A binder to the THUMP domain of the probable tRNA sulfurtransferase from Staphylococcus saprophyticus subsp. saprophyticus faced a problem of mixed chemistry. The site spread across helix, strand and loop, and placed acidic and basic side chains alongside a tyrosine, a histidine and valines. Covering such a surface means displacing water from polar groups, a cost that new interactions must repay.

The target sequence was: EEMCNRLKKVFGIYSISPVLKIEKTVEAVNELAVRFAKEYADGDTFKIDVKRSDKNFPYDTYALQRTVGGAVLDATNHLSVDVHNPDHNIKVEVRLDAIYMYDQV

The starting minibinder, 82 residues long, was: SEIERAKNVAIRAGEFARELYGSQIPFNFNVEVDGRKIVIILYVDDEGDFEILASFMENVVDDYVDLEKFPLEFRFLPLSAQ

All structures and effects on binding were computed predictions, and none was measured. Each candidate was made from and compared with the reference, the best design up to that point.

The first candidate carried D62W/D63Y, and with it the target was predicted to be held far more weakly. In the binder's second helix, Asp62 had formed a salt bridge with target Lys55, while Asp63 had paired with target Arg52 and hydrogen-bonded to the side chain and backbone of target Thr61. With aromatic residues in their places, no reliable binding mode emerged. Lost charge pairing was a likely cause, though neither mutation could be singled out.

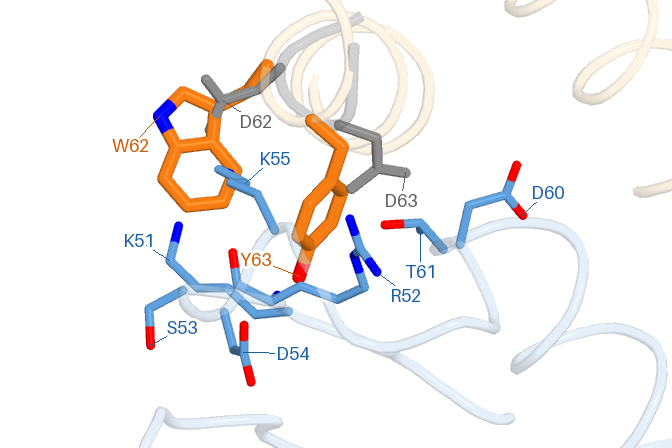
D62W/D63Y laid onto the reference pose near target Arg52, Lys55, Asp60 and Thr61, with old side chains in gray, new ones in orange and target residues in blue. Each close-up shows one of several predicted models, with close polar atoms joined by dashes; a bond that most other predictions lack is treated as absent in the text.

F16G/Q24I was expected to weaken binding greatly. Phe16, in the binder's first helix, had rested against target Tyr62, and Gln24, in the following loop, had hydrogen-bonded to the backbone of target Val81 and Val83. The mutant could not be placed with confidence. Glycine tends to destabilize helices and an isoleucine side chain cannot form hydrogen bonds, so either might have contributed.

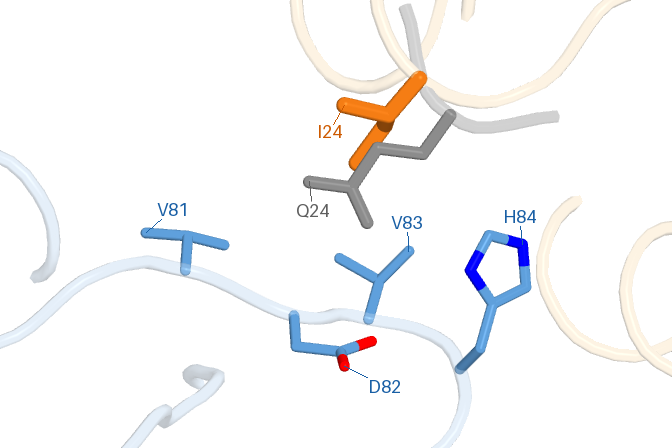
Q24I beside target Val81, Asp82, Val83 and His84.

As modelled, F16V/I25Q rendered the binder far less adherent to the target. Binder Phe16 had lain against target Tyr62, and the binder's loop residue Ile25 against target Val83 and His84. A polar glutamine may have suited that loop contact poorly, but the mutant's position was uncertain and the two effects were inseparable.

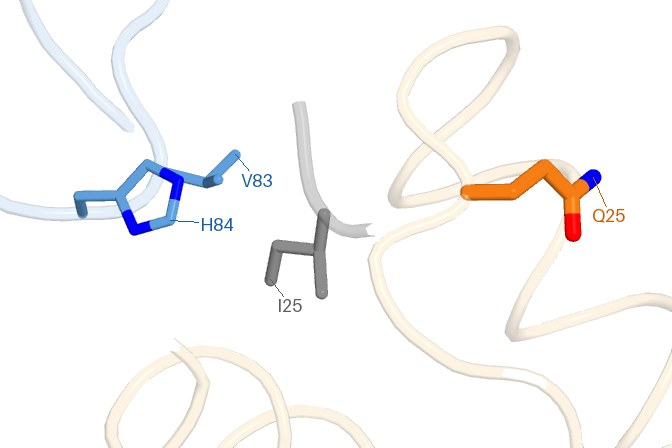
I25Q laid onto the reference pose beside target Val83 and His84.

The predicted effect of F56D on affinity was severely detrimental. From the binder's second helix, Phe56 had packed against target Thr61, Tyr62 and Gln65, whereas aspartate gave no dependable complex. A short, charged side chain presumably could not cover the same surface and was costly to withdraw from water.

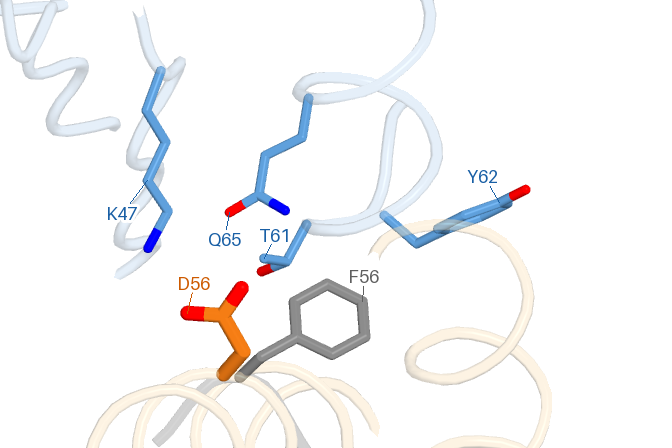
F56D with target Lys47, Thr61, Tyr62 and Gln65.

D49T seemed to matter little for predicted binding. Threonine at this position in the binder's second helix kept the hydrogen bond that aspartate had made to target His84, suggesting that the charge was dispensable. Binder Asn59 also gained a hydrogen bond to the backbone of target Val50, without evident benefit. The starting design remained the reference.

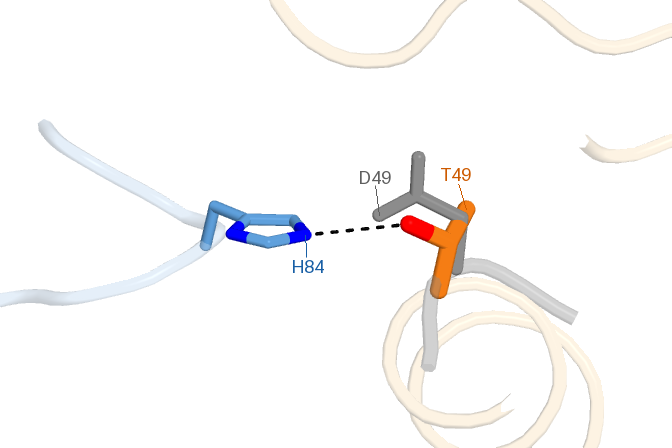
D49T beside target His84.

With E19D, the target was predicted to be held more tightly. Glu19, in the binder's first helix, had packed against and hydrogen-bonded to target Tyr62. Asp19 preserved both interactions and added a salt bridge to target Arg66, so the shorter side chain apparently positioned the same charge better. This candidate became the reference.

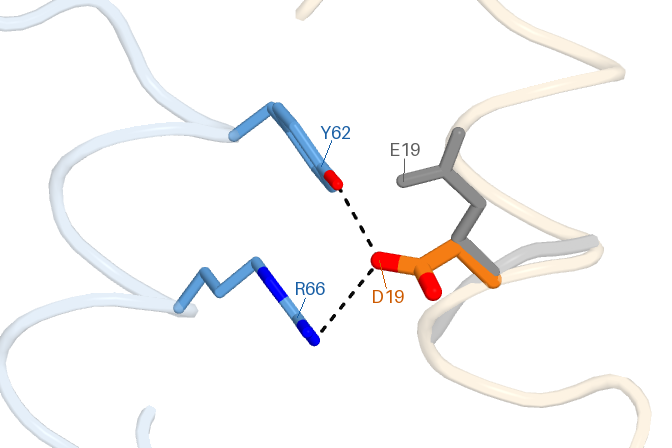
E19D with target Tyr62 and Arg66.

The expectation for I52K was much weaker binding. Ile52, in the binder's second helix, had only grazed target Val83 and His84, and lysine did the same, but the binder shifted on the target. These slight contacts did not explain the loss; the new charge may have been hard to accommodate in the original arrangement.

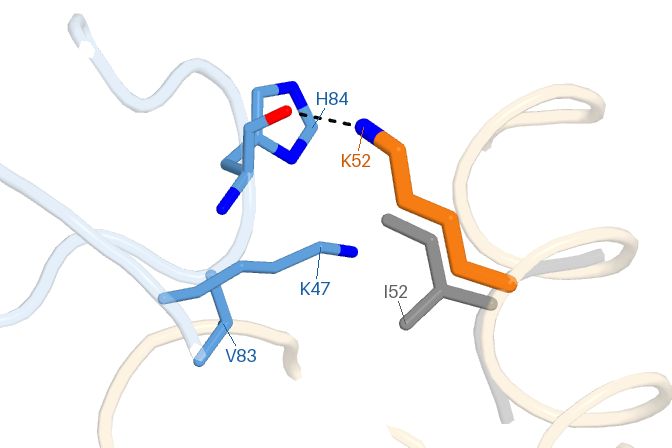
I52K near target Lys47, Val83 and His84.

In the calculation, F16M/F56Y left the binder clinging far less well. The two phenylalanines had both touched target Tyr62, with binder Phe56 also covering target Thr61 and Gln65, and their replacements yielded no trustworthy pose. A tyrosine hydroxyl might have fitted poorly there, although the methionine's share was unknown.

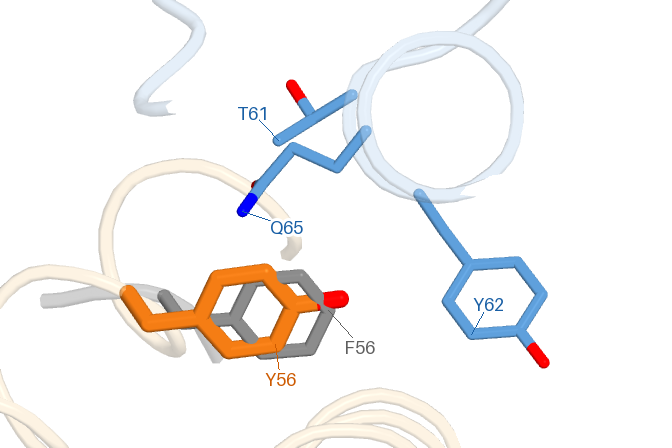
F56Y with target Thr61, Tyr62 and Gln65.

For F56N/D63N, the computed effect on affinity was strongly unfavorable. The binder gave up both the ring that lay against the target helix and the charge that paired with target Arg52, and its placement became uncertain. Asparagine offers neither a broad nonpolar face nor a charge, so both losses plausibly counted.

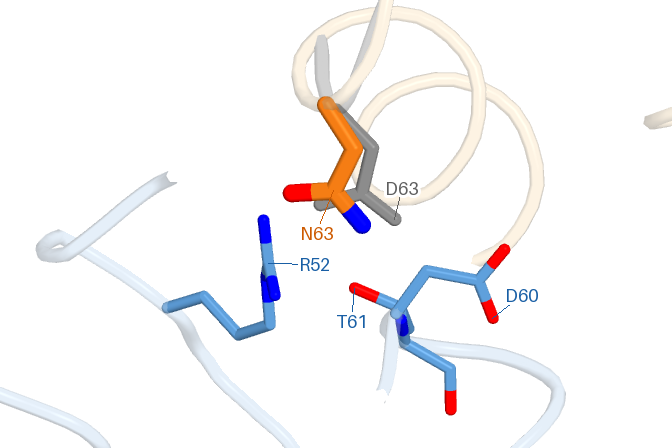
D63N laid onto the reference pose near target Arg52, Asp60 and Thr61.

D62P appeared to hurt predicted binding badly. In the reference, binder Asp62 held target Lys55 through a backbone hydrogen bond as well as a salt bridge, whereas the proline variant found no convincing position. Proline removed the charge and may also have distorted the helix next to binder Asp63.

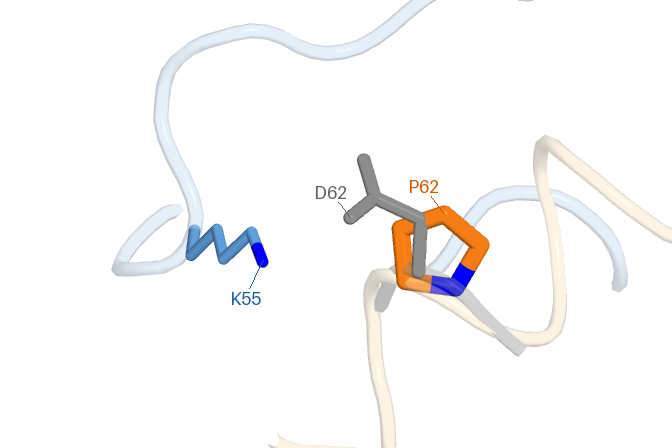
D62P laid onto the reference pose beside target Lys55.

Adopting D63Q was predicted to loosen the hold on the target greatly. Binder Asp63 had engaged target Arg52 and Thr61, and glutamine produced no reliable complex. A neutral amide should have eased any repulsion from nearby target Asp60, so the aspartate's salt bridge and hydrogen bonds apparently outweighed that penalty.

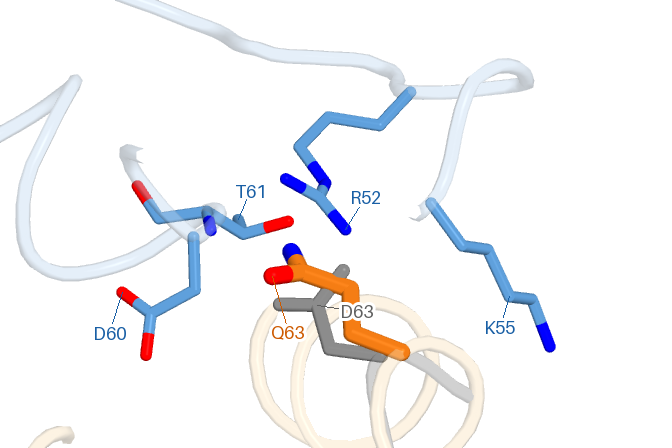
D63Q laid onto the reference pose near target Arg52, Lys55, Asp60 and Thr61.

Y21V was expected to weaken binding. Tyr21, in the binder's first helix, had packed against target Val83 and hydrogen-bonded to target Gln65. Valine retained the nonpolar contact but lost the hydrogen bond, suggesting that tyrosine's reach and hydroxyl were useful here.

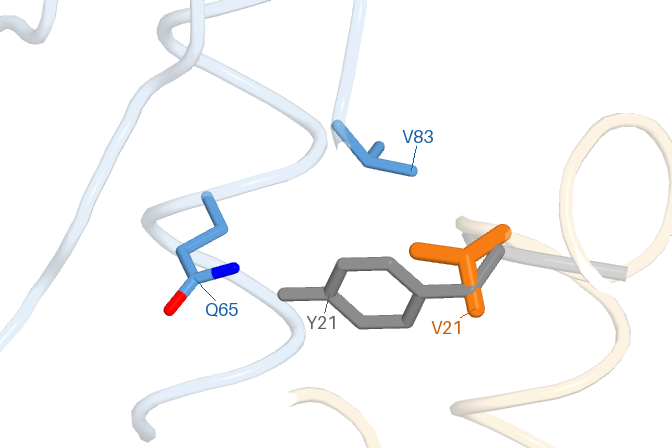
Y21V with target Gln65 and Val83.

F16K/I52Y made the modelled binder much less adherent. Lysine replaced the ring that had touched target Tyr62, while a bulky tyrosine replaced an isoleucine that had merely brushed target Val83 and His84. Crowding or an ill-placed charge was conceivable, but without a credible pose the cause stayed unresolved.

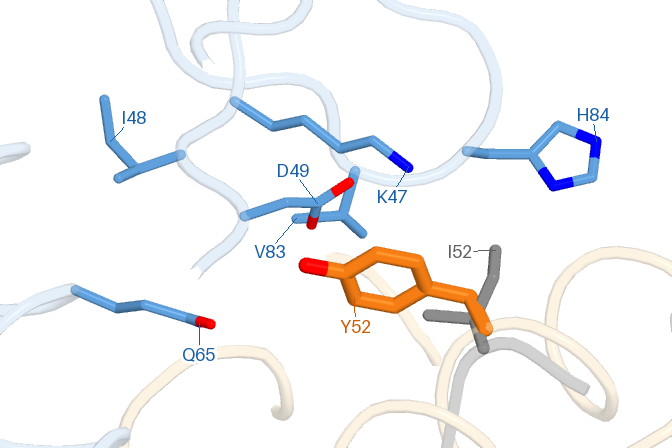
I52Y near target Lys47, Asp49, Gln65, Val83 and His84.

The predicted effect of S55E on affinity was beneficial. Neither serine nor glutamate at this position in the binder's second helix made a persistent contact with the target, so the contacts offered no explanation. Glutamate's greater preference for helices, or a distant attraction to the site's basic residues, might have helped. S55E joined E19D in the reference.

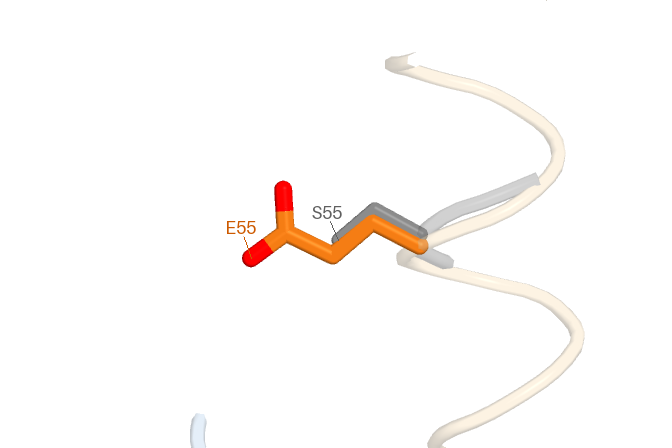
S55E, with no target residue close enough to be drawn.

D63S seemed to do great harm to computed binding. Binder Asp63 had packed against target Arg52 and Asp60, forming a salt bridge with the former and hydrogen bonds with target Thr61. The serine variant could not be positioned reliably. As with glutamine, polarity alone appeared to be no substitute for the carboxylate.

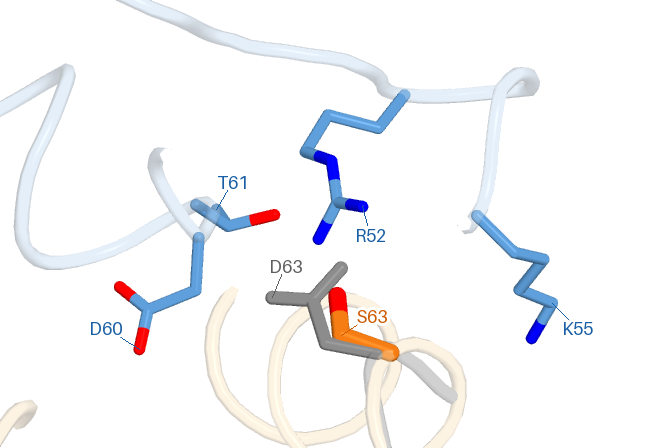
D63S laid onto the reference pose near target Arg52, Lys55, Asp60 and Thr61.

With F16I/D62E, the target was expected to be held far more weakly. Binder Phe16 had met target Tyr62 and binder Asp62 had held target Lys55, but no well-defined complex remained. Because glutamate kept the charge, the fault presumably lay in its extra length, in the branched isoleucine in the first helix, or in both.

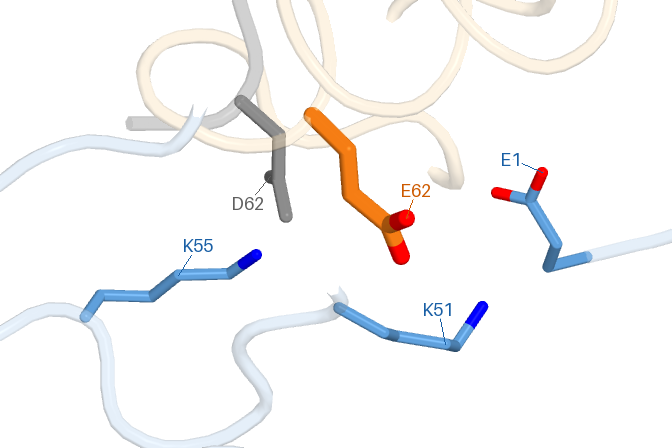
D62E with target Glu1, Lys51 and Lys55.

The forecast for Q24S was a large loss of binding. Binder Gln24 had lain against target Val83, hydrogen-bonded to the backbone of target Val81 and Val83, and used its own backbone to bond to target His84. Serine, which gave no dependable pose, was probably too short to span the same stretch of target loop.

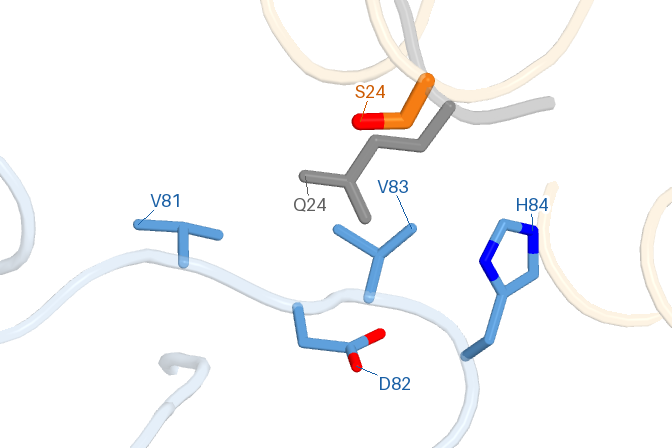
Q24S beside target Val81, Asp82, Val83 and His84.

As modelled, F16A/F76K rendered the binder more adherent. Binder Ala16 still packed against target Tyr62, while position 76, in the binder's third strand, made no lasting target contact before or after. The contacts did not explain the gain, and neither mutation could be credited alone. The ring at binder position 16 was evidently dispensable in this setting, a warning against blaming its loss for the earlier double mutants' results. Both mutations entered the reference.

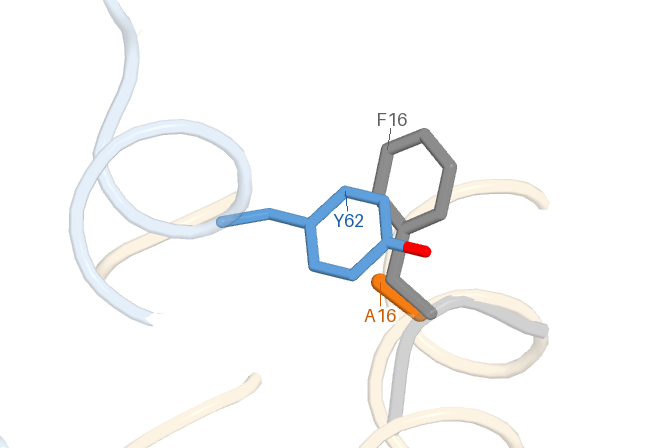
F16A beside target Tyr62.

The computed effect of D62T/Y64R on affinity was severely detrimental. Binder Thr62 scarcely reached target Lys55, losing the aspartate's salt bridge and backbone hydrogen bond. Further along that helix, Arg64 formed a salt bridge with target Asp60 in place of the tyrosine's packing and hydrogen bond. Binder Glu55 and Asp63 also gained salt bridges, to target Lys51 and Lys55 respectively. The new ion pairs apparently did not repay what was lost, and the reference stood.

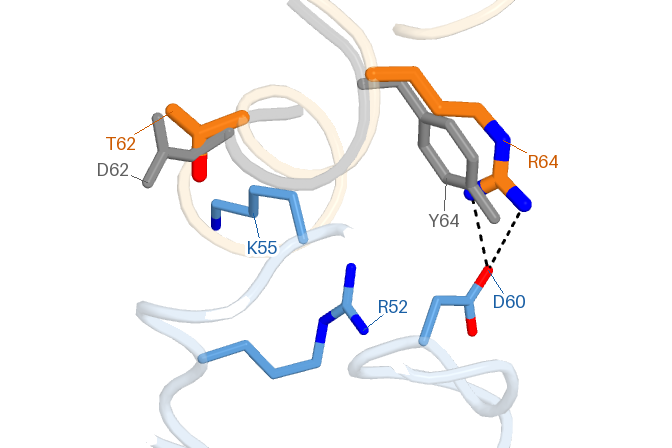
D62T/Y64R with target Arg52, Lys55 and Asp60.

The best design overall therefore carried F16A/E19D/S55E/F76K. It was predicted to bind far better than the starting design, through a confidently modelled interface.

Its sequence was: SEIERAKNVAIRAGEAARDLYGSQIPFNFNVEVDGRKIVIILYVDDEGDFEILAEFMENVVDDYVDLEKFPLEFRKLPLSAQ

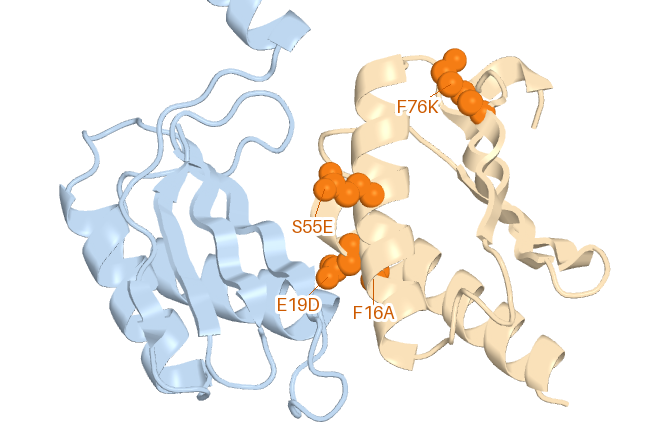
The whole final complex, with the target in pale blue, the binder in pale orange and the side chains that differ from the start as orange spheres.

The predictions favored a binder that met each part of the site with its own chemistry. Against the target helix bearing Thr61, Tyr62, Gln65 and Arg66, they favored a nonpolar ring at binder position 56, a hydrogen-bonding tyrosine at 21 and a short acid at 19. Binder Leu20 and Val60 supplied further packing but were never varied, and alanine sufficed at 16, at least alongside Lys76. At the charged patch, they favored aspartate at binder position 63 for target Arg52 and Thr61. They also favored aspartate at 62 for target Lys55 and tyrosine at 64 for target Asp60, though that evidence came only from a proline and from paired mutations.

Along the target loop from Val81 to His84, the preferred binder offered the long amide of Gln24 to the backbone, kept the nonpolar Ile25 and Ile52, and reached His84 with either aspartate or threonine at 49. Glutamate at binder position 55 helped without steady contact. The changes to avoid, by these predictions, were neutralizing binder position 63, shortening 21 or 24, and placing aspartate at 56, lysine at 52 or proline at 62. Additional salt bridges were no assurance of better predicted binding when they came at the expense of established contacts.